Biochemist: What is the target, and where does the binder sit?

Structural biologist: The target is TipA, a bacterial HTH-type transcriptional activator. The binder, a nanobody, sits on a mostly helical surface rich in alanine and leucine, bordered by charged residues and a loop. All structures and binding effects here come from prediction, not from laboratory measurement.

Biochemist: The target sequence is: MTSTHYRIGALAQLAGVTVRALHHYDQVGLLVPSGRSARNYRLYTRDDLLRLQQILLGRELGMSLEDIRAMLDDPGFDHRRALLEQRRQLEARVEDTKRMINAIDAALGQLTTPGDIDMNPENLFDGFDPKPFEAEAKARWGDTTEYAEAARRTKRYDKAAWQQIHAEEAAIVSGLAALASAGTPPESAAARELAERHRLHIDRWYYPCSHTMHTRLAELYTADARFAAHFDKHGEGVATYVVAAIQHNAAQP

The starting nanobody, numbered sequentially rather than by an antibody scheme, is: ELQLVESGGGLVQAGGSLTVSCAASGFFSYTDPVGWSRQAPGKERELVAMILIDGDAVYADTVEGRFTISRDNAKNTLYLQMNSLKPEDTAMYYCVAWLKLYSRGRYEYVSYWGQGTQVTVSG

The two are predicted to dock like this:
């Protein structure tokens, strides 16, 4: 296997850090060069580059250098696993930041005599462009009892309620996506239970949701690419799996 | 790579109890789904139990009320308490973790499996 070595200046440039920072990491034992040249210049390997990447990511996530060292020196440490977990932490941070921006926007709206339009539940669920969806939803369901009930309930929800609503949905959808990825049949007890939790989630927060209503809603998930994309962002075919689970659950009550 | 090591399997009499455990080499995040699957001889694998990302659990119909899944994040260990065991519960029991990966412009769950621990229920 071919070994690639980096001098300290090249590593600093590649990683976007100062040579002084790399000297400090060496001094404190956080990133010690794996080798030295015959003239005693520091030589960093590809593994040292991966370790530096973890140091920079840990610092970005607010970890102390001591905590970063403890993580990296743990005998169970795995670079791929660590990157996946850090990615998940950053995604959660993005969602928290979006919630904070929404709270600021709501506060600004109150200071400027806010309109009711910005508090539409469809605008609060994800980061997609809501305007075409809002117009279509109103055109299709604007006269239904369910649309009116959802609008009435959601006007009363505060930030804590929306956090709970989103957390509940995330647990249900992630569970269904995991089952789909493992090839678990959508008629299985676990898939039907998650479909039932999805039905009860809608019933609790938006409008009374019978099994009949739930299967009608599921037809929308495969009929419109935007609804399908909401599920399929968790994996290819997740929307189809969710529809099948809803249908099987409705056939069992 | 994440490595999952099951232990605690063995021979038990019908009506008895057994706890199997799964130690992870690496990191169980409490925000990853984790679970147990089993495979009896000549049968397809069956999901037994799963802990969702909110900490709540789902179970197969065949084990609900008898089995309890739990985890200890401090010990990086997943447990399955099996009570009122039946001969039909005889199977190889696998620990499963689902890691969410970003690949080709979308998220996908990839499952990681242990080697399994044999549970045999006699009587």
């Amino acid at each position: 296997m071919t070994s690639t070595h980096y001098r300290i200046g090249a590593l600093a440039q590649l990683a976007g850090v100062t040579v002084r920072a790399l000297h400090h990491y060496d001094q404190v034992g956080l990133l010690v060069p794996s080798g030295r040249s015959a003239r005693n210049y520091r030589l960093y390997t590809r593994d040292d580059l991966l370790r530096l990447q973890q140091i920079l990511l840990g610092r970005e996530l607010g970890m102390s250098l001591e905590d970063i060292r403890a993580m990296l020196d743990d005998p169970g440490f795995d670079h791929r696993r660590a990157l996946l977990e850090q990615r998940r932490q950053l995604e959660a941070r993005v969602e928290d930041t979006k919630r904070m921006i929404n709270a600021i926007d709501a506060a600004l709206g109150q200071l400027t005599t806010p309109g009711d339009i910005d508090m539409n539940p469809e605008n609060l669920f994800d980061g997609f462009d809501p305007k075409p969806f809002e117009a279509e939803a109103k055109a299709r369901w604007g006269d239904t009892t369910e649309y009116a009930e959802a609008a009435r309930r959601t006007k009363r929800y505060d930030k804590a309620a929306w956090q709970q609503i989103h957390a509940e949905e995330a647990a249900i959808v992630s569970g269904l996506a995991a089952l789909a990825s493992a090839g678990t049949p959508p008629e299985s007890a676990a898939a039907r239970e998650l479909a039932e939790r999805h039905r009860l989630h809608i019933d609790r927060w938006y409008y009374p949701c019978s099994h009949t209503m739930h299967t009608r809603l599921a037809e929308l998930y495969t009929a419109d690419a935007r609804f399908a994309a909401h599920f399929d962002k968790h994996g290819e075919g997740v929307a189809t799996y969710v529809v099948a689970a809803i249908q099987h659950n409705a056939a069992q009550p | 790579e994440l490595q999952l090591v099951e232990s605690g399997g063995g021979l038990v009499q019908a009506g008895g109890s057994l706890t199997v455990s799964c130690a992870a080499s690496g990191f169980f995040s409490y925000t990853d789904p984790v679970g147990w699957s089993r495979q009896a001889p000549g049968k397809e694998r069956e999901l037994v139990a799963m802990i969702l990302i909110d900490g709540d659990a789902v179970y197969a119909d065949t084990v609900e009320g008898r089995f309890t899944i739990s985890r200890d994040n401090a010990k990086n260990t997943l447990y399955l308490q099996m009570n009122s065991l039946k001969p039909e519960d005889t199977a190889m029991y696998y620990c499963v973790a689902w890691l969410k990966l970003y690949s080709r412009g979308r998220y996908e769950y990839v499952s990681y499996w242990g080697q399994g621990t044999q549970v045999t229920v006699s009587g």

Round one changes binder Phe28 to Leu and Trp98 to Thr. What happens?

Structural biologist: Phe28, in CDR1, has no lasting target contact. Trp98, in CDR3, lies against target Ala178 and Ala182 and hydrogen-bonds to the Ala178 backbone. The variant ranks higher and becomes the parent, the design that later changes build on. Thr98 still touches Ala178, and in a shifted pose binder Tyr109 reaches target His234 while binder Ser111 hydrogen-bonds to target Ser181. A smaller residue at 98 may let CDR3 settle closer, though neither change is tested alone.

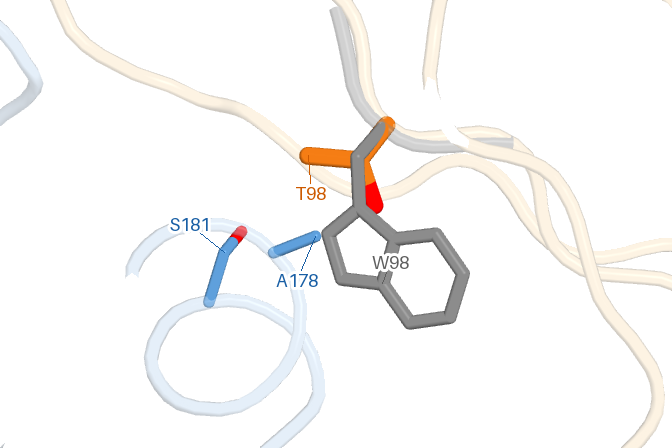
Binder Trp98 to Thr near target Ala178 and Ser181, with the old side chain gray, the new one orange and target residues blue. Only one of the repeated predictions is pictured each time, with dashes for its possible hydrogen bonds; a bond that most other predictions lack is treated as absent in the text.

Biochemist: What about Leu52 to Gly, in CDR2?

Structural biologist: Leu52 rests against target Leu194. The variant ranks far lower, so the parent stays. No reliable pose emerges, but glycine presumably removes an important hydrophobic contact and loosens the loop.

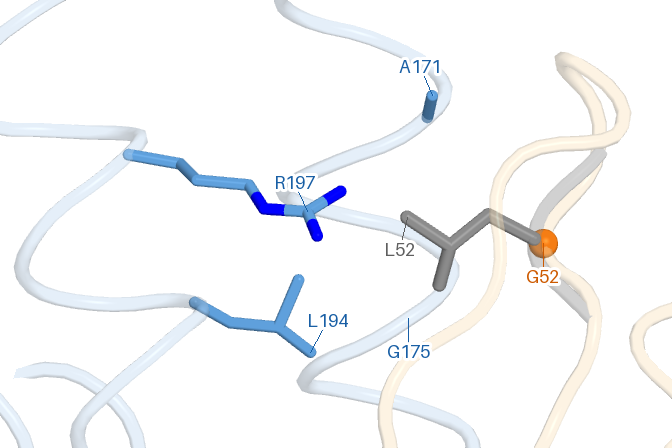
Binder Leu52 to Gly, with target Ala171, Gly175, Leu194 and Arg197.

Biochemist: And Leu52 to Glu?

Structural biologist: This replaces the same partner of target Leu194, and it underperforms badly in silico. The binder cannot be placed with confidence. Although target Arg197 is nearby, a carboxylate probably pays too much for shedding water beside a leucine.

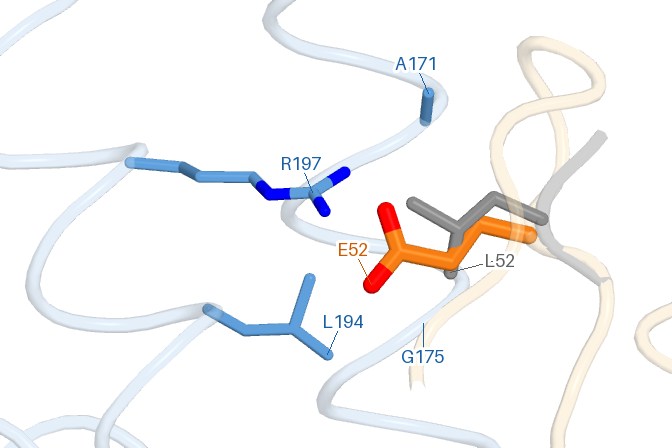
Binder Leu52 to Glu, with target Ala171, Gly175, Leu194 and Arg197.

Biochemist: Suppose Met50 to Glu accompanies Leu52 to Glu?

Structural biologist: In the parent's CDR2, Met50 touches target Gly175 and Leu179, while Leu52 meets target Leu194. The pair is predicted to destabilize the complex severely, leaving no trustworthy pose. Charge likely suits this nonpolar patch poorly, but Glu52 alone is already very costly, so the share of Glu50 is unknown.

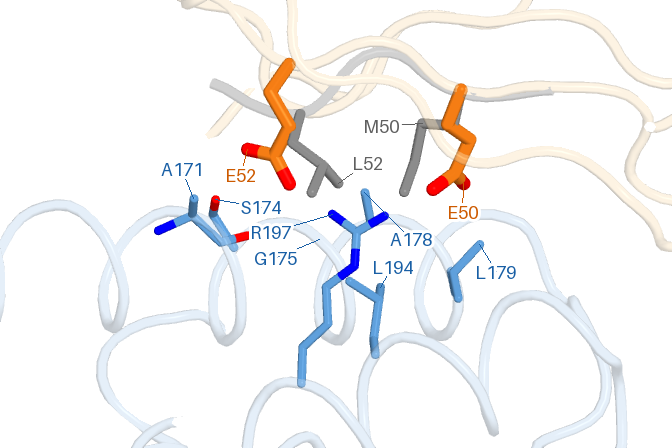
Binder Met50 to Glu and Leu52 to Glu, with target Gly175, Leu179 and Leu194.

Biochemist: How do Ile53 to Met and Tyr107 to Ile fare?

Structural biologist: Ile53, in CDR2, covers target Ala170, Ala171 and Ser174. Tyr107, in CDR3, bonds backbone to backbone with target Gly235. This variant ranks far below the parent, and its placement is uncertain. Flexible methionine may fit the shallow patch poorly, or branched isoleucine may distort CDR3.

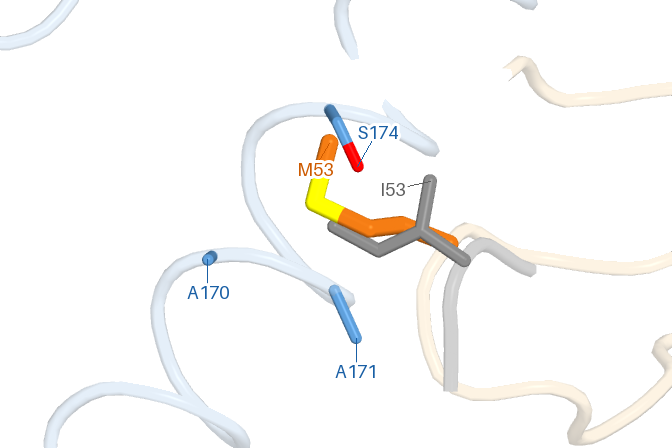
Binder Ile53 to Met, with target Ala170, Ala171 and Ser174.

Biochemist: And Ile53 to Leu with Arg104 to Ser?

Structural biologist: Ile53 has those same partners, while Arg104, in CDR3, has no steady one. The modelled interface deteriorates. Leu53 keeps the alanines but misses target Ser174, and as the pose moves, the backbone of binder Ala57 loses its hydrogen bond to target Arg197. Isoleucine's shape may matter, although Ser104 could contribute.

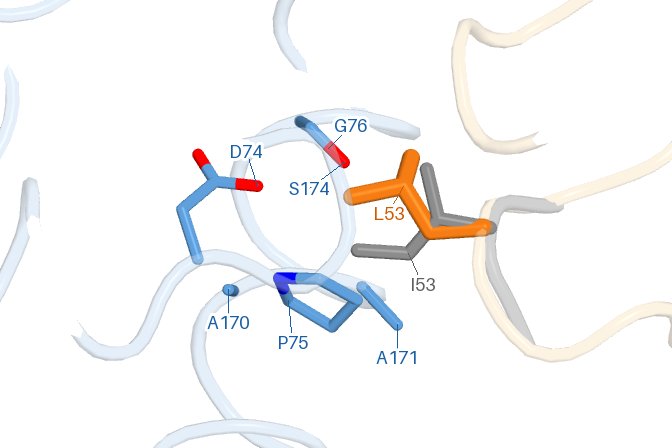
Binder Ile53 to Leu, with target Ala170, Ala171 and Ser174.

Biochemist: Round seven pairs Leu52 to Ser with Gly105 to Tyr. What follows?

Structural biologist: Leu52 contacts target Leu194, and Gly105, in CDR3, touches nothing consistently. The pair underperforms heavily in silico, with no dependable pose. Tyrosine might crowd its loop, but losing the hydrophobic leucine would account for every result at position 52.

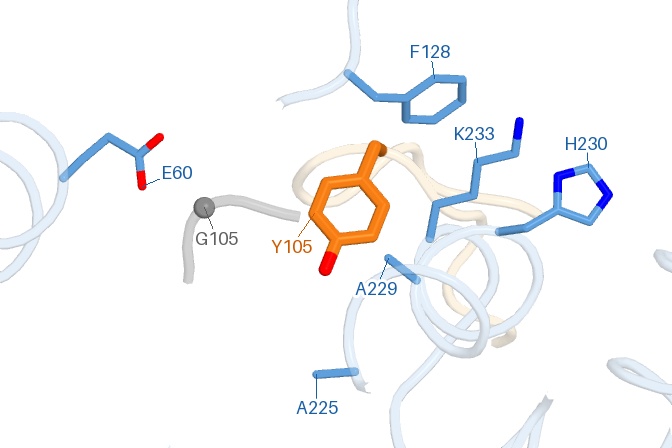
Binder Gly105 to Tyr, with target Ala229, His230 and Lys233.

Biochemist: What about Leu101 to Arg and Ser111 to Ala, both in CDR3?

Structural biologist: Leu101 has no stable partner. Ser111 hydrogen-bonds to target Ser181 and the backbone of Ala182, which it also rests against. The modelled interface improves, making this the new parent. Arg101 bonds to the backbone of target Leu61, while Ala111 keeps only the packing. The pose shifts, so binder Tyr109 loses its bond to target Ser181, but binder Arg106 and Glu108 bond to the target backbone at Asp232 and Glu236, respectively. Arginine's reach plausibly adds an anchor.

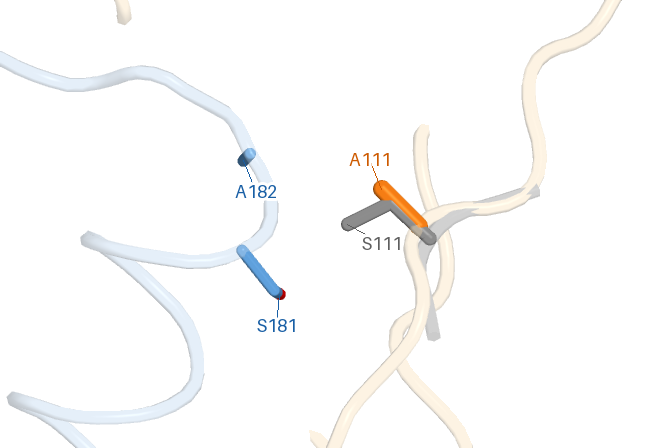
Binder Ser111 to Ala, with target Ser181 and Ala182.

Biochemist: And Tyr109 to Trp?

Structural biologist: This CDR3 tyrosine lies against target Ser174, Ala177 and His234, and its backbone bonds to that of His234. The variant ranks far lower. Trp109 loses His234, and the new bonds from binder Arg106 and Glu108 disappear. The larger ring probably displaces CDR3 from the target loop.

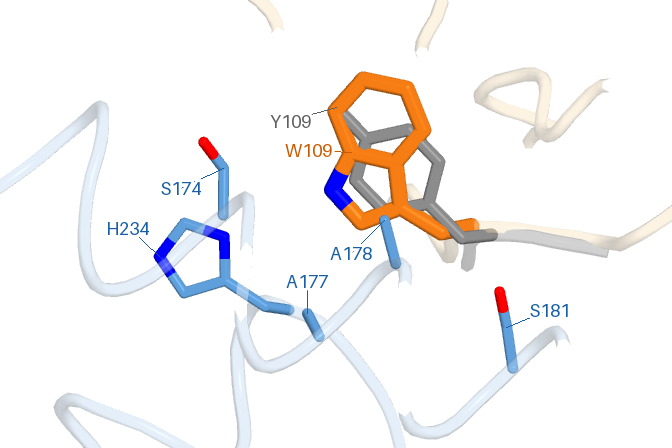
Binder Tyr109 to Trp, with target Ser174, Ala177 and His234.

Biochemist: What does Pro33 to Gln do?

Structural biologist: Pro33, in CDR1, sits on target Ala178. The change is predicted to destabilize the complex. Gln33 keeps that contact and adds hydrogen bonds to the target backbone at Ser174 and Gly175. However, the binder moves, and its Leu47, Ile53 and Glu108 lose packing against target Leu179, Ser174 and Gly235, respectively. The added bonds apparently fail to repay that loss.

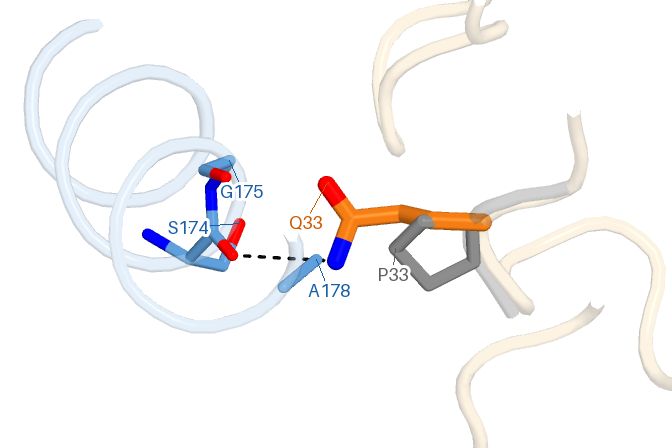
Binder Pro33 to Gln, with target Ser174, Gly175 and Ala178.

Biochemist: How about Phe27 to Ile with Asp54 to Pro?

Structural biologist: Phe27, in CDR1, leans on target Arg93, and Asp54, in CDR2, on target Ala171. Together the changes rank far lower and give no credible pose. Proline may strain the CDR2 turn, but the missing aromatic ring could also matter.

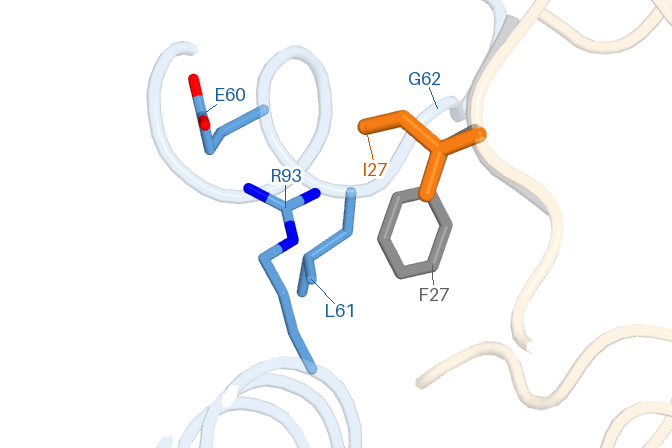
Binder Phe27 to Ile, with target Leu61 and Arg93.

Biochemist: And Tyr107 to Ser?

Structural biologist: In this parent, Tyr107 touches target Glu85. The variant ranks about level, and the parent is kept. Ser107 bonds to the backbone of target Lys233, while binder Glu108 releases target Gly235 and Glu236, and binder Tyr109 stops packing against target His234. The gain and losses may cancel.

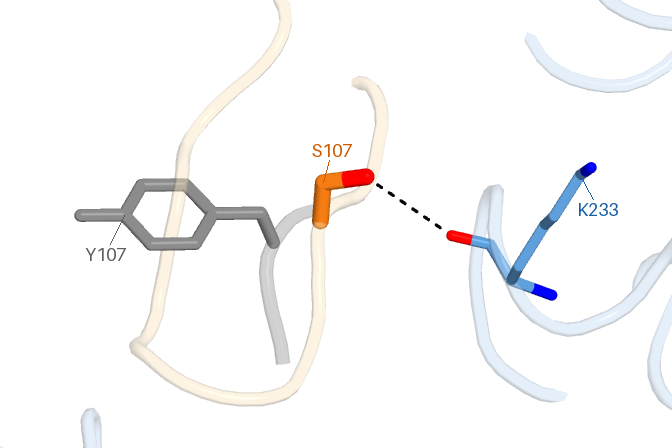
Binder Tyr107 to Ser, with target Lys233.

Biochemist: What if Tyr107 to Thr comes with Tyr109 to Trp?

Structural biologist: Tyr107 meets target Glu85, and Tyr109 spans target Ser174, Ala177 and His234. The combination underperforms in silico, though less than Trp109 alone. Thr107 only grazes the target at Lys233 through Gly235. Trp109 retains the packing but lacks the backbone bond to His234, and binder Ile53 and Glu108 lose contacts. Threonine may partly accommodate the larger ring.

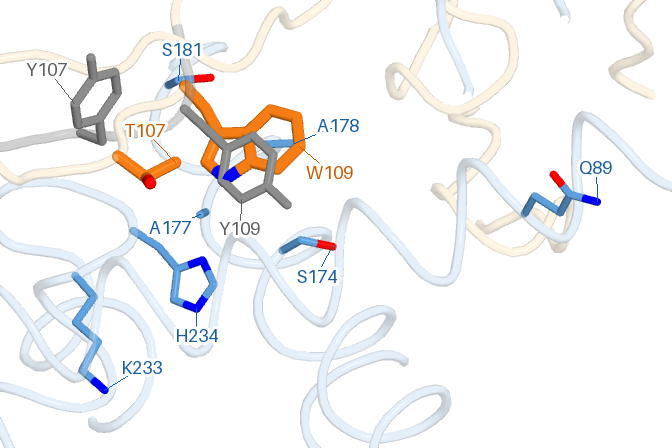
Binder Tyr107 to Thr and Tyr109 to Trp, with target Ser174, Ala177, Lys233 and His234.

Biochemist: Round fourteen changes Arg101 back to Leu. How does it compare?

Structural biologist: Arg101 bonds to the backbone of target Leu61. With leucine, the modelled interface deteriorates. Leu101 finds no steady partner, and binder Glu108 loses its bond to target Glu236, although binder Arg106 gains a salt bridge there. This isolates position 101 and suggests that arginine contributes to the gain in round eight.

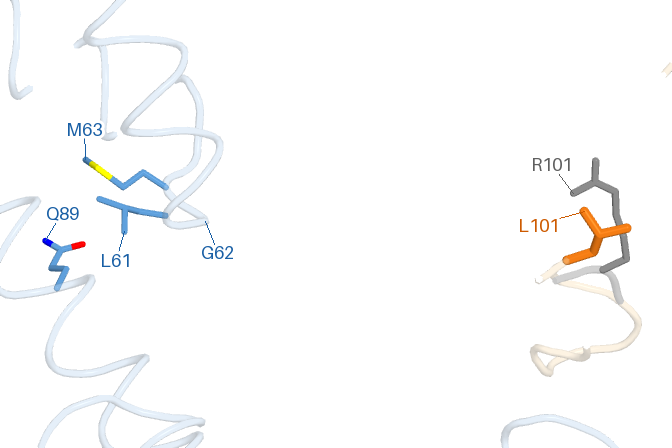
Binder Arg101 to Leu, with target Leu61, Gly62 and Gln89.

Biochemist: And Arg101 to Ile with Tyr107 to Arg?

Structural biologist: The old residues contact target Leu61 and Glu85, respectively. These changes are predicted to destabilize the complex greatly. Ile101 makes no lasting contact. Arg107 bonds backbone to backbone with target Lys233, His234 and Gly235, yet binder Ile53 loses target Ser174, and binder Glu108 its bond to target Glu236. Removing Arg101 probably explains part of the drop, but the contacts do not explain its size.

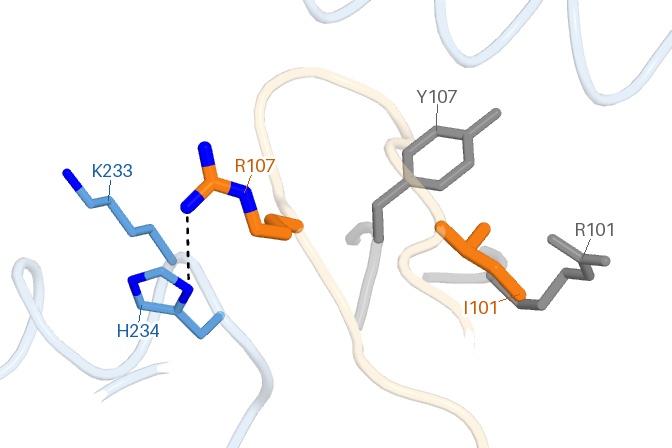
Binder Arg101 to Ile and Tyr107 to Arg, with target Lys233 and His234.

Biochemist: What about Asp56 to Ser?

Structural biologist: Asp56, in CDR2, forms a salt bridge with target Arg197. The variant outperforms the parent in silico and replaces it. Ser56 hydrogen-bonds to the same arginine, while binder Tyr109 loses its packing against target His234. A small neutral group may be cheaper to bury, though the contacts alone do not explain the gain.

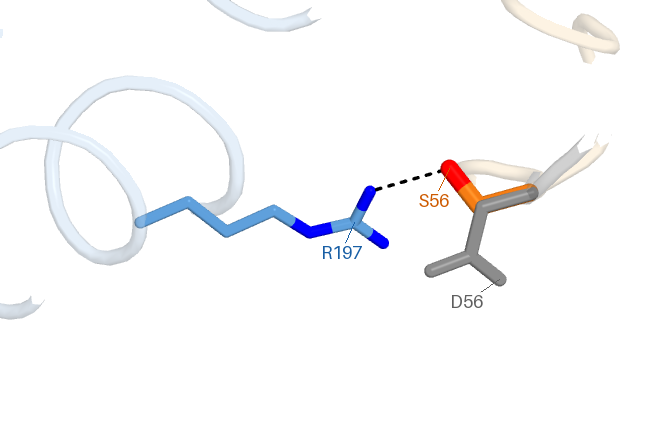
Binder Asp56 to Ser, with target Arg197.

Biochemist: Which design is best overall?

Structural biologist: That one, carrying Phe28 to Leu, Asp56 to Ser, Trp98 to Thr, Leu101 to Arg and Ser111 to Ala. It ranks far above the start, with a confidently predicted interface. Its sequence is: ELQLVESGGGLVQAGGSLTVSCAASGFLSYTDPVGWSRQAPGKERELVAMILIDGSAVYADTVEGRFTISRDNAKNTLYLQMNSLKPEDTAMYYCVATLKRYSRGRYEYVAYWGQGTQVTVSG

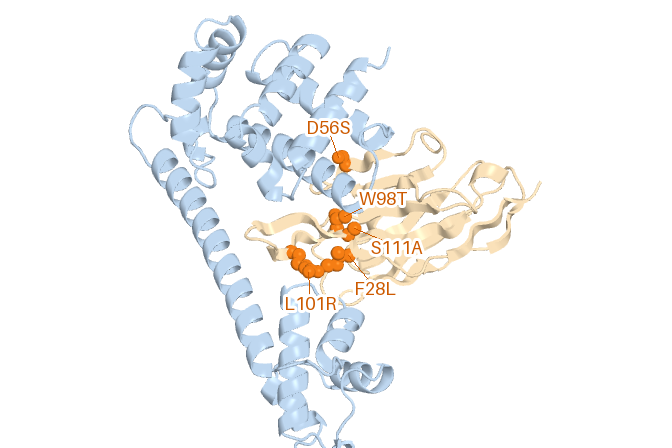
The whole final complex, with the target pale blue, the binder pale orange and side chains that differ from the start as orange spheres.

Biochemist: So what does this target want from a binder?

Structural biologist: The predictions favor nonpolar side chains over its helices: binder Leu52 on target Leu194, Ile53 on target Ala170, Ala171 and Ser174, Met50 on target Ala178 and Leu179, and Pro33 on target Ala178. Beside target Arg197, they prefer serine to aspartate at binder position 56.

In CDR3, they favor Tyr109, with its backbone bonded to target His234, and arginine over leucine at 101, although its bond to target Leu61 does not persist in the final model. Small residues fit at binder positions 98 and 111, though neither is tested alone, and 107 tolerates serine.

They argue against glycine or polar residues at 52, tryptophan at 109 and glutamine at 33, and against adding hydrogen bonds at the expense of packing on the helices.